The target was a DM13 domain-containing protein from Alphaproteobacteria: MNLSRRQFAGLTLSAAAVSMLGIQPTLAADSTRQGAFTGRSNHITTGAVSVVKKGDKTVVVLGKDFSFDGAPDPKLAFGTNGKYVKGTFIQKNLPKKNWTGASEHVVPAGIDTSKFDEVYLWCEQFNVPLGVAKIK

The starting design was an 87-residue minibinder: DWDDFPDEDAEDDDSPEAQAIGDAMYAVFRPIMRRIRAARGSPAARATAADRRKVYRVLRRLRRRFPRAYRSPNVRKRIARMIRYIQ

Structure prediction before any mutation:
Amino acid sequence: MNLSRRQFAGLTLSAAAVSMLGIQPTLAADSTRQGAFTGRSNHITTGAVSVVKKGDKTVVVLGKDFSFDGAPDPKLAFGTNGKYVKGTFIQKNLPKKNWTGASEHVVPAGIDTSKFDEVYLWCEQFNVPLGVAKIK
Amino acid sequence: DWDDFPDEDAEDDDSPEAQAIGDAMYAVFRPIMRRIRAARGSPAARATAADRRKVYRVLRRLRRRFPRAYRSPNVRKRIARMIRYIQ
């Protein structure tokens, strides 16, 4: 209990801060919107996703339960009203190592994510959705 | 395999016609891909003449229905890549 005073002040700044204080990760992030993927185009795309704003940065966080059964040319993107929005691809293709499990993907500064309430996994090769997550 | 499709930054066509072409192409292509991948490591891990006939039947229909979108550069690239995969 001695360290709880010091840890109250600092020890929980890492993952332990997330676990113990709960509020520290929330206070460290300006906003967090969350959802879960539903597959599209006969794909299995499941698992949690978050859009986390912290200062000038926005990050798409795929949860540890994220699972994608694979497709050509998959990209993370944003959308609204059931449609992905052109020009919102976060980066190059989602790497195969990240088709399952947790990963983080920095959103380019030119994309204002507050305009969007959906995250897409999109197949650019065929111009079709692979998965969609409504976030709020 | 998924590595057969290189990472390219092709712009989407916004037209409903280009979207319809993409949907139809993927609907015929995805079951072929799934079967080929399930057979990976065997002589059966390749497209068949029947697969090619299904694809070309769909492509002929799409060319008739959406002639302008079918000729667009991005759609032509997507078609060419699919054809190479099922050779």

Every structure and binding outcome described here was computed, and none was measured.

The first mutant carried F5Q and R78N. In the starting design, which served as the initial template, loop residue F5 lay against target P72 and Q125. R78, on helix 4, hydrogen-bonded to target Q125 and the E124 backbone and touched target N127. The pair was a predicted loss for binding and was not kept. The mutant could not be placed reliably on the target. Removing a ring and shortening a long hydrogen-bond donor may both have loosened the hold around target Q125.

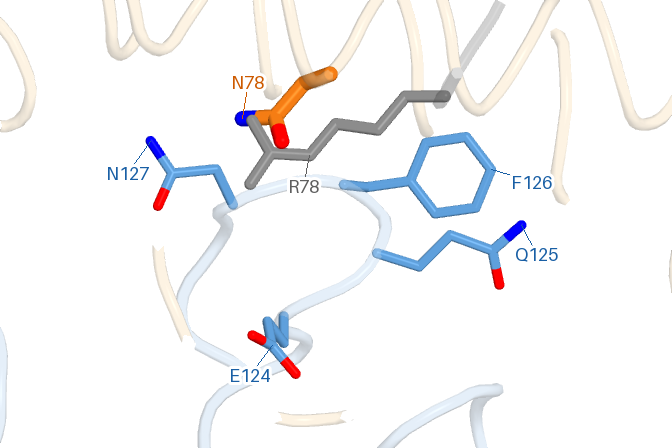
R78N beside target E124, Q125, F126 and N127, with the old side chain in gray, the new one in orange and target residues in blue. Throughout, dashed lines are the polar contacts of just the one model drawn; a bond that most other predictions lack is treated as absent in the text.

Q19N and Y26V both altered helix 1. Q19 had hydrogen-bonded to the backbone of target N127, while Y26 sat among target S41, H43, F126 and V128 and hydrogen-bonded to H43. The predicted effect on binding was strongly unfavorable, and no dependable complex emerged. Valine has neither the reach nor the hydroxyl of tyrosine, a likely cause, although the shorter amide at position 19 may have contributed.

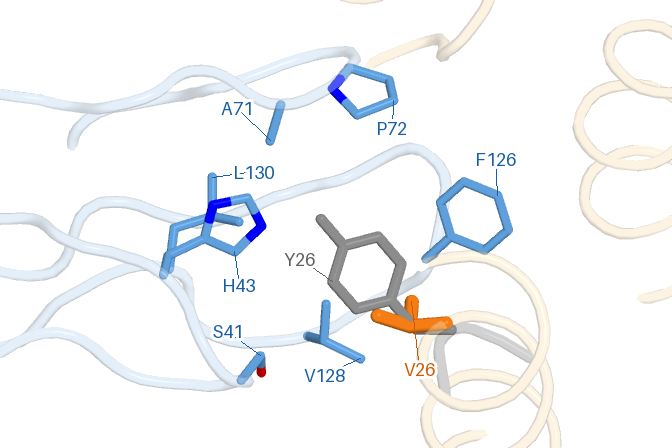
Y26V, overlaid on the template's pose, near target S41, H43, F126 and V128.

Y26H changed only the tyrosine that spanned target H43, F126 and V128. This mutant underperformed the template in predicted binding, and its position on the target was uncertain. Histidine is aromatic and can form hydrogen bonds, but it was probably too short and polar to reach target H43 while covering the hydrophobic residues nearby.

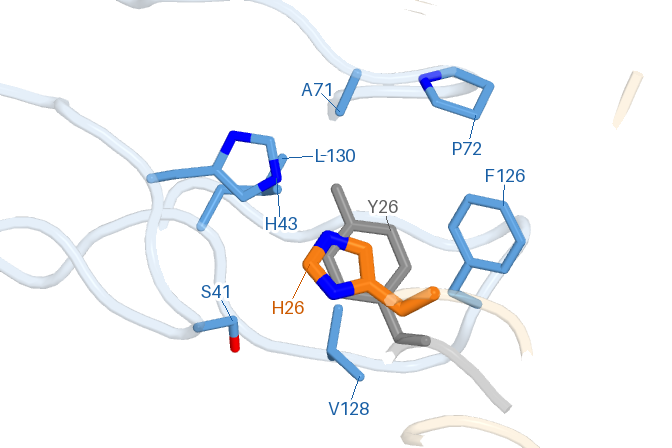
Y26H among target S41, H43, P72, F126 and V128.

F5Y added a hydroxyl to the loop ring resting on target P72 and Q125. The change made little difference to predicted binding, and the template was retained. Y5 held no consistent contact, and binder R78 and R81 each lost a hydrogen bond to target Q125. The contacts did not explain why these losses were tolerated.

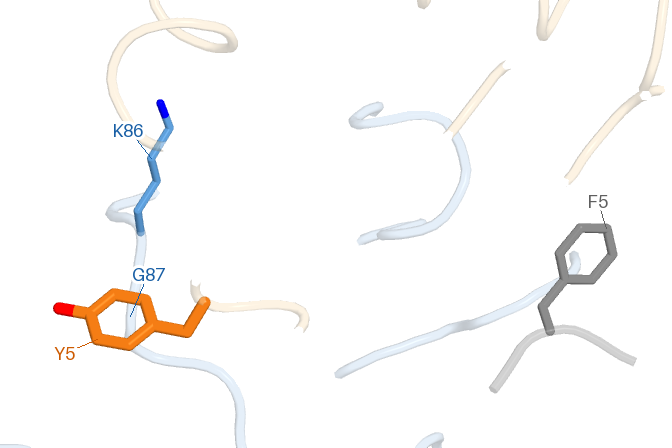
F5Y near target K86 and G87, with the template overlaid on the mutant's pose.

F5W put a larger ring in place of the same phenylalanine, next to target P72 and Q125. The computed effect on binding was favorable, and this mutant became the template. W5 kept both partners. Elsewhere, binder A10 gained contact with target E124, D12 with target K86, and R30 a hydrogen bond to the target S41 backbone. The broad indole may have covered the proline better than either six-membered ring, steadying the rest of the loop.

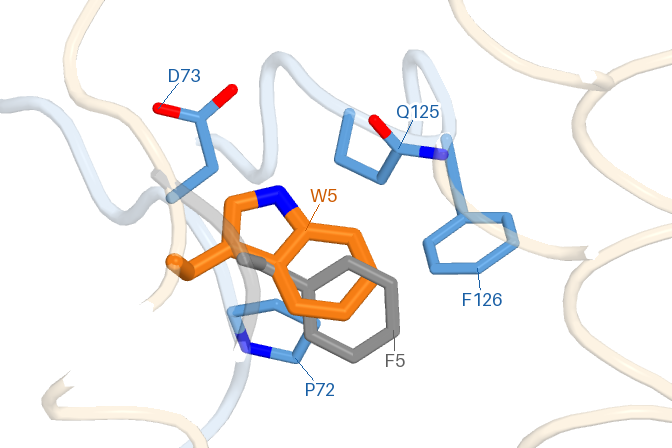
F5W with target P72, D73, Q125 and F126.

D3T and D12N removed negative charges from the binder's N-terminal loop, where D3 formed a salt bridge with target K96 and D12 lay against target K86. Modelled binding fell below that of the template. T3 touched target K96 and W99 without the salt bridge, N12 only grazed K86 and its neighbors on the target, and binder A10 lost its packing against target E124. Weaker attraction to the lysines was a plausible cause, though neither change was tested alone.

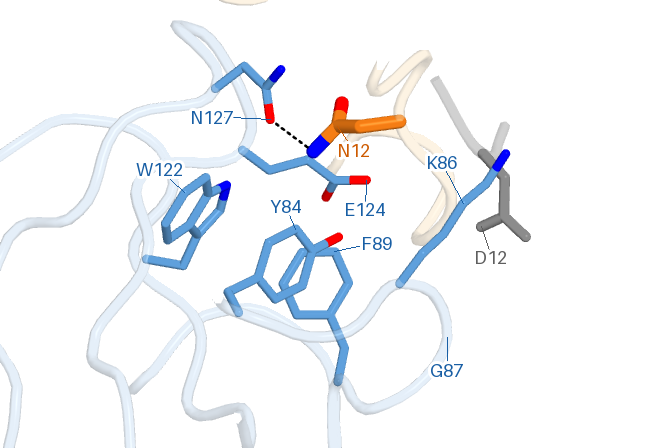
D12N near target Y84, K86, W122 and N127.

D3T was next paired with R40K. Both original loop residues were near target K96, D3 in a salt bridge and R40 as a neighboring positive charge. The combination was a large predicted loss for binding. Neither new residue kept a stable contact, binder W2 left target W99, and binder D7 lost its hold on target N93. The salt bridge may have helped to position the loop, since both mutants carrying D3T fared poorly, but the share due to R40K was unknown.

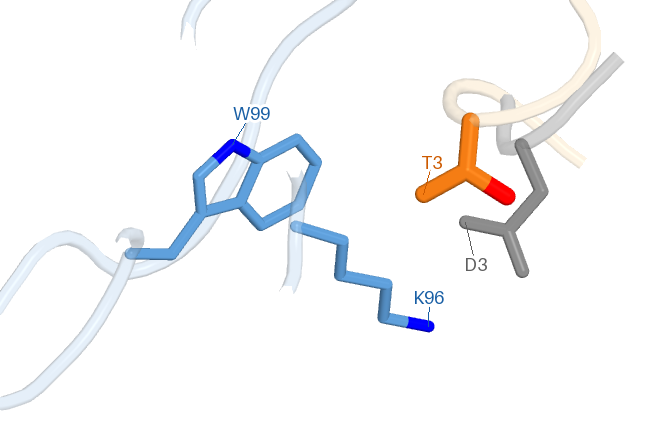
D3T with target K96 and W99.

D14N and R78E altered a loop aspartate touching target K86 and the helix 4 arginine bonded to target Q125 and the E124 backbone. The binding prediction was strongly unfavorable, and the mutant had no well-defined placement. A carboxylate at position 78 cannot donate hydrogen bonds to backbone carbonyls and may have been repelled by target E124. Any effect of D14N could not be separated.

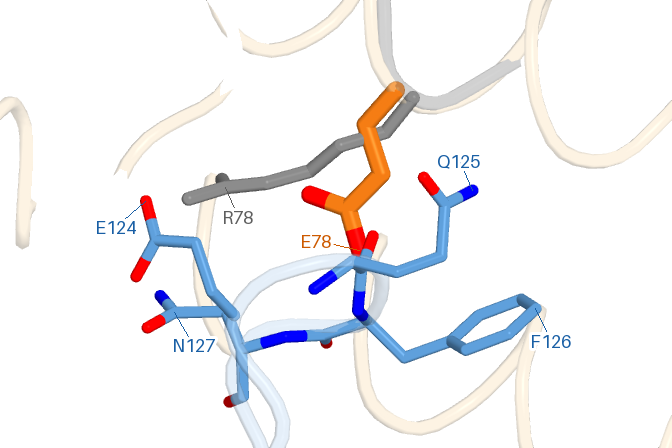
R78E, overlaid on the template's pose, beside target E124, Q125, F126 and N127.

R30K and R81Y replaced arginines on different helices. R30, on helix 1, touched target N42 and bonded to the target S41 backbone. R81, on helix 4, made a salt bridge with target D73 and a hydrogen bond with target Q125. The mutant trailed the template by a wide margin in predicted binding and gave no trustworthy complex. Lysine preserved the charge at position 30, whereas tyrosine removed it at 81, which suggested, without isolating it, a cost from losing the salt bridge.

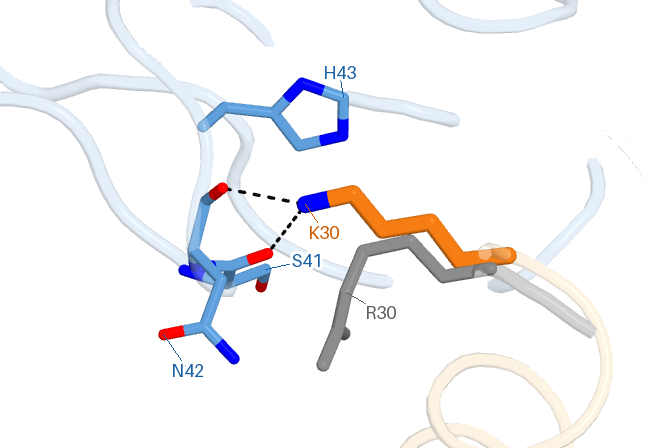
R30K beside target S41, N42 and H43.

A10F enlarged a loop alanine that touched target E124 and hydrogen-bonded to it through the binder backbone. The change was a predicted gain for binding and joined F5W in the template. F10 still lay against target E124, although binder W2 lost contact with target A71 and W99, and R30 lost its bond to target S41. The ring probably covered more of the glutamate's aliphatic stem than a methyl group could, illustrating that a charged residue can also offer a packing surface.

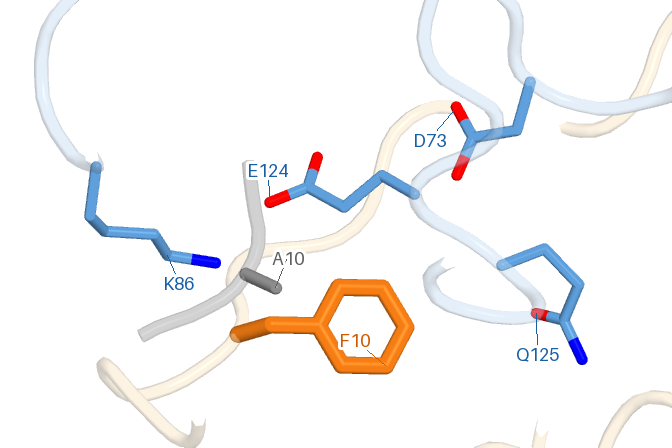
A10F with target D73, K86, E124 and Q125.

R78Q substituted a neutral amide for the arginine that bonded to the backbones of target E124 and Q125 and touched target N127. Its computed effect on binding was strongly unfavorable. Q78 kept the bonds to target Q125 but no longer reached E124 or N127, and new packing by binder W2 and F10 did not compensate. The site appeared to need the length and charge of arginine as well as a hydrogen-bond donor.

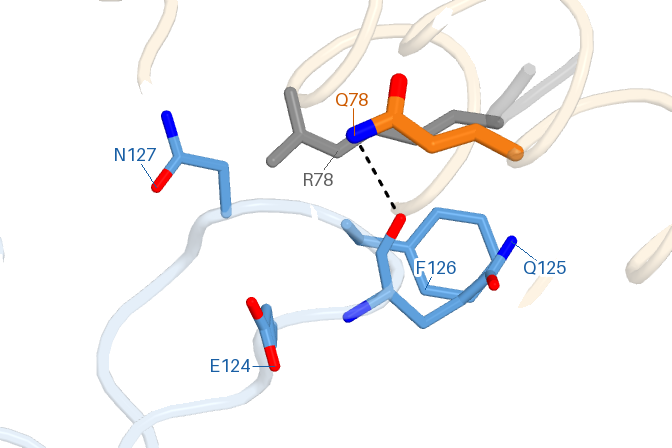
R78Q next to target E124, Q125, F126 and N127.

M25W replaced the helix 1 methionine that rested against target F126. The mutant fell far short of the template in predicted binding. W25 still touched target F126, and binder W2 gained contact with target G70 and A71, but Q19 lost its bond to the target N127 backbone. A rigid indole may have fitted poorly where flexible methionine could adapt, although the contacts alone did not account for so large a drop.

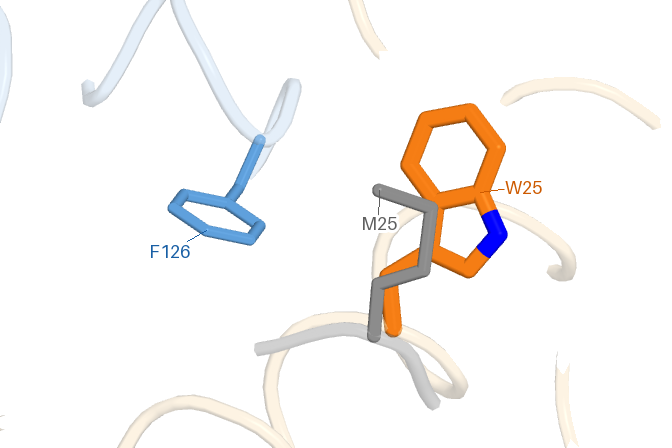
M25W beside target F126.

Y26L exchanged the helix 1 tyrosine contacting target H43, F126 and V128 for an aliphatic residue. This was a large loss for modelled binding. L26 retained only target F126, giving up V128 and the hydrogen bond to H43, while binder R30 regained its bond to target S41. Together with the histidine and valine mutants, this suggested that the site called for a long aromatic side chain with a polar tip.

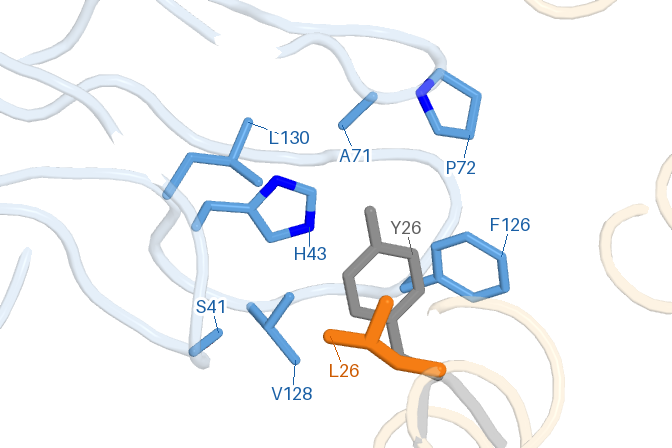
Y26L among target S41, H43, F126 and V128.

R81E reversed the charge of the helix 4 residue that lay along target Q125 and hydrogen-bonded to it. The prediction for binding was strongly unfavorable. E81 only brushed target Q125, despite new backbone hydrogen bonds from binder E8 and F10 to target K75 and E124, respectively. Beyond its lost bond, the glutamate was probably ill suited to a surface bearing the acidic target D73.

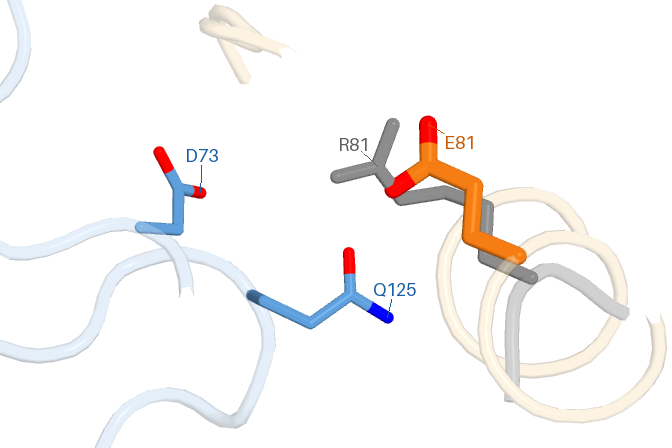
R81E with target D73 and Q125.

F10Y and F29T altered two phenylalanines, one in the loop against target E124 and one on helix 1 against target F126. The mutant greatly underperformed the template in computed binding. Both new residues kept their partners, but binder R81 lost its packing against target Q125. The small threonine likely buried much less of target F126, though a penalty from the added hydroxyl at position 10 could not be excluded.

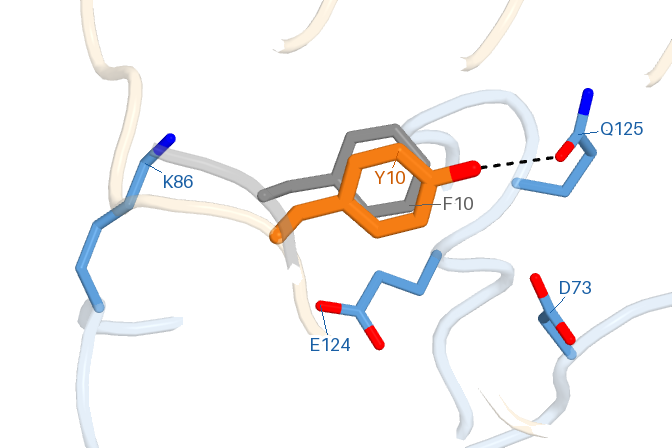
F10Y near target D73, K86, E124 and Q125.

D23R and R30L were made together on helix 1. D23 had only marginal contact with target F126 and V128, while R30 touched target N42 and H43 and bonded to the N42 backbone. The pair was a predicted gain for binding, and both changes entered the template. R23 remained peripheral, and L30 rested on target H43 without the hydrogen bond. Binder W2 gained contact with target G70 and A71, and F10 with target Q125, while Q19 lost its bond to target N127. Leucine may have offered the histidine ring a compact nonpolar partner, but neither change could be credited alone.

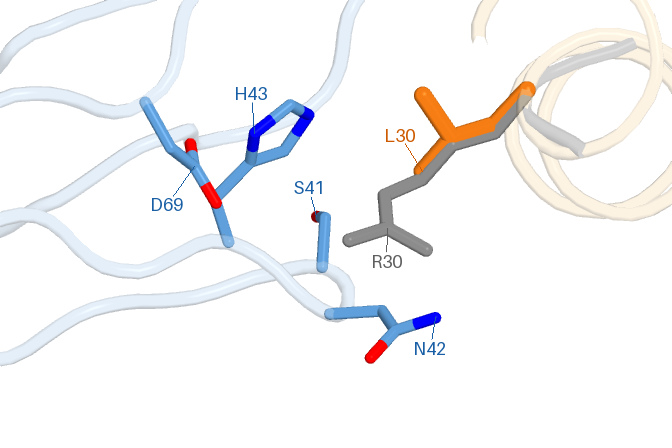
R30L with target S41, N42, H43 and D69.

D12L and L30Y replaced the loop aspartate beside target K86 and the helix 1 leucine on target H43. Their predicted effect on binding was strongly unfavorable. L12 touched target Y84 and K86, and Y30 stayed on target H43. However, binder R34 lost its bond to the target N42 backbone and its salt bridge with target D69, and D14 lost its bond to target N127. The bulkier tyrosine may have displaced R34, one helical turn away, and removing the charge near target K86 may have added to the cost.

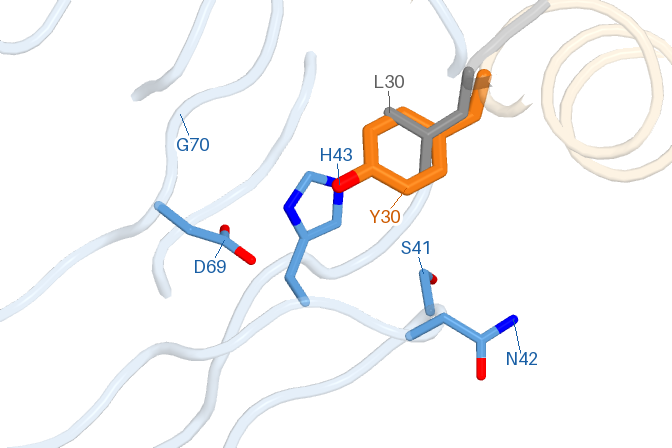
L30Y near target N42, H43, D69 and G70.

R78E, now on its own, reversed the charge of the arginine bonded to the backbones of target E124 and Q125. Predicted binding was far below that of the template. E78 still touched target Q125 but made none of the hydrogen bonds. Binder D14, R37 and M82 also lost contacts with target N127, D69 and F126, respectively. As with R78Q, the result implied that this arginine anchored helix 4 by engaging the target backbone.

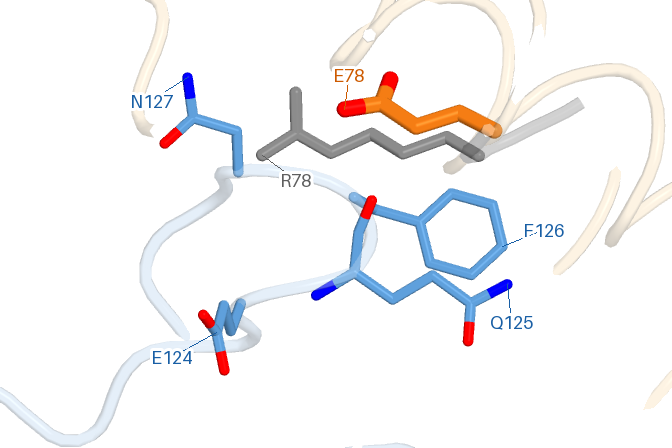
R78E beside target E124, Q125, F126 and N127.

The best design overall carried F5W, A10F, D23R and R30L, and ranked far above the starting design in predicted binding. Its sequence was: DWDDWPDEDFEDDDSPEAQAIGRAMYAVFLPIMRRIRAARGSPAARATAADRRKVYRVLRRLRRRFPRAYRSPNVRKRIARMIRYIQ

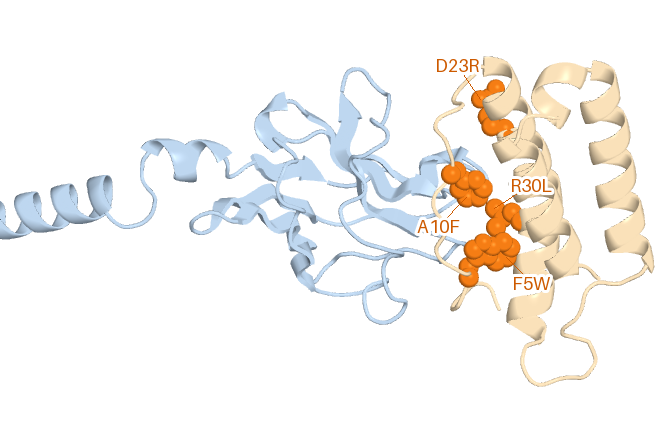
The whole final complex, with the target in pale blue, the binder in pale orange and side chains that differ from the start as orange spheres.

In the confidently modelled final complex, the interface centered on the target's E124–F126 loop. The predictions favored arginine at binder positions 78 and 81, donating hydrogen bonds to that loop's backbone and to target Q125. They also favored a hydrophobic cluster around target F126, supplied by binder M25, Y26, F29 and M82, with the tyrosine also bonding to target H43. In the binder's N-terminal loop, the preferred residues were tryptophan at position 5, against target P72 and Q125, and phenylalanine at 10, against target E124. Evidence from paired changes was less direct, but pointed to leucine at 30 together with arginine at 23, and to aspartates at 3 and 12 facing target K96 and K86. The predictions argued against shortening the side chain at 78, placing an acid at 78 or 81, substituting a smaller residue for Y26, or introducing tryptophan at 25 and, more tentatively, against a small residue at 29 or a bulky ring at 30.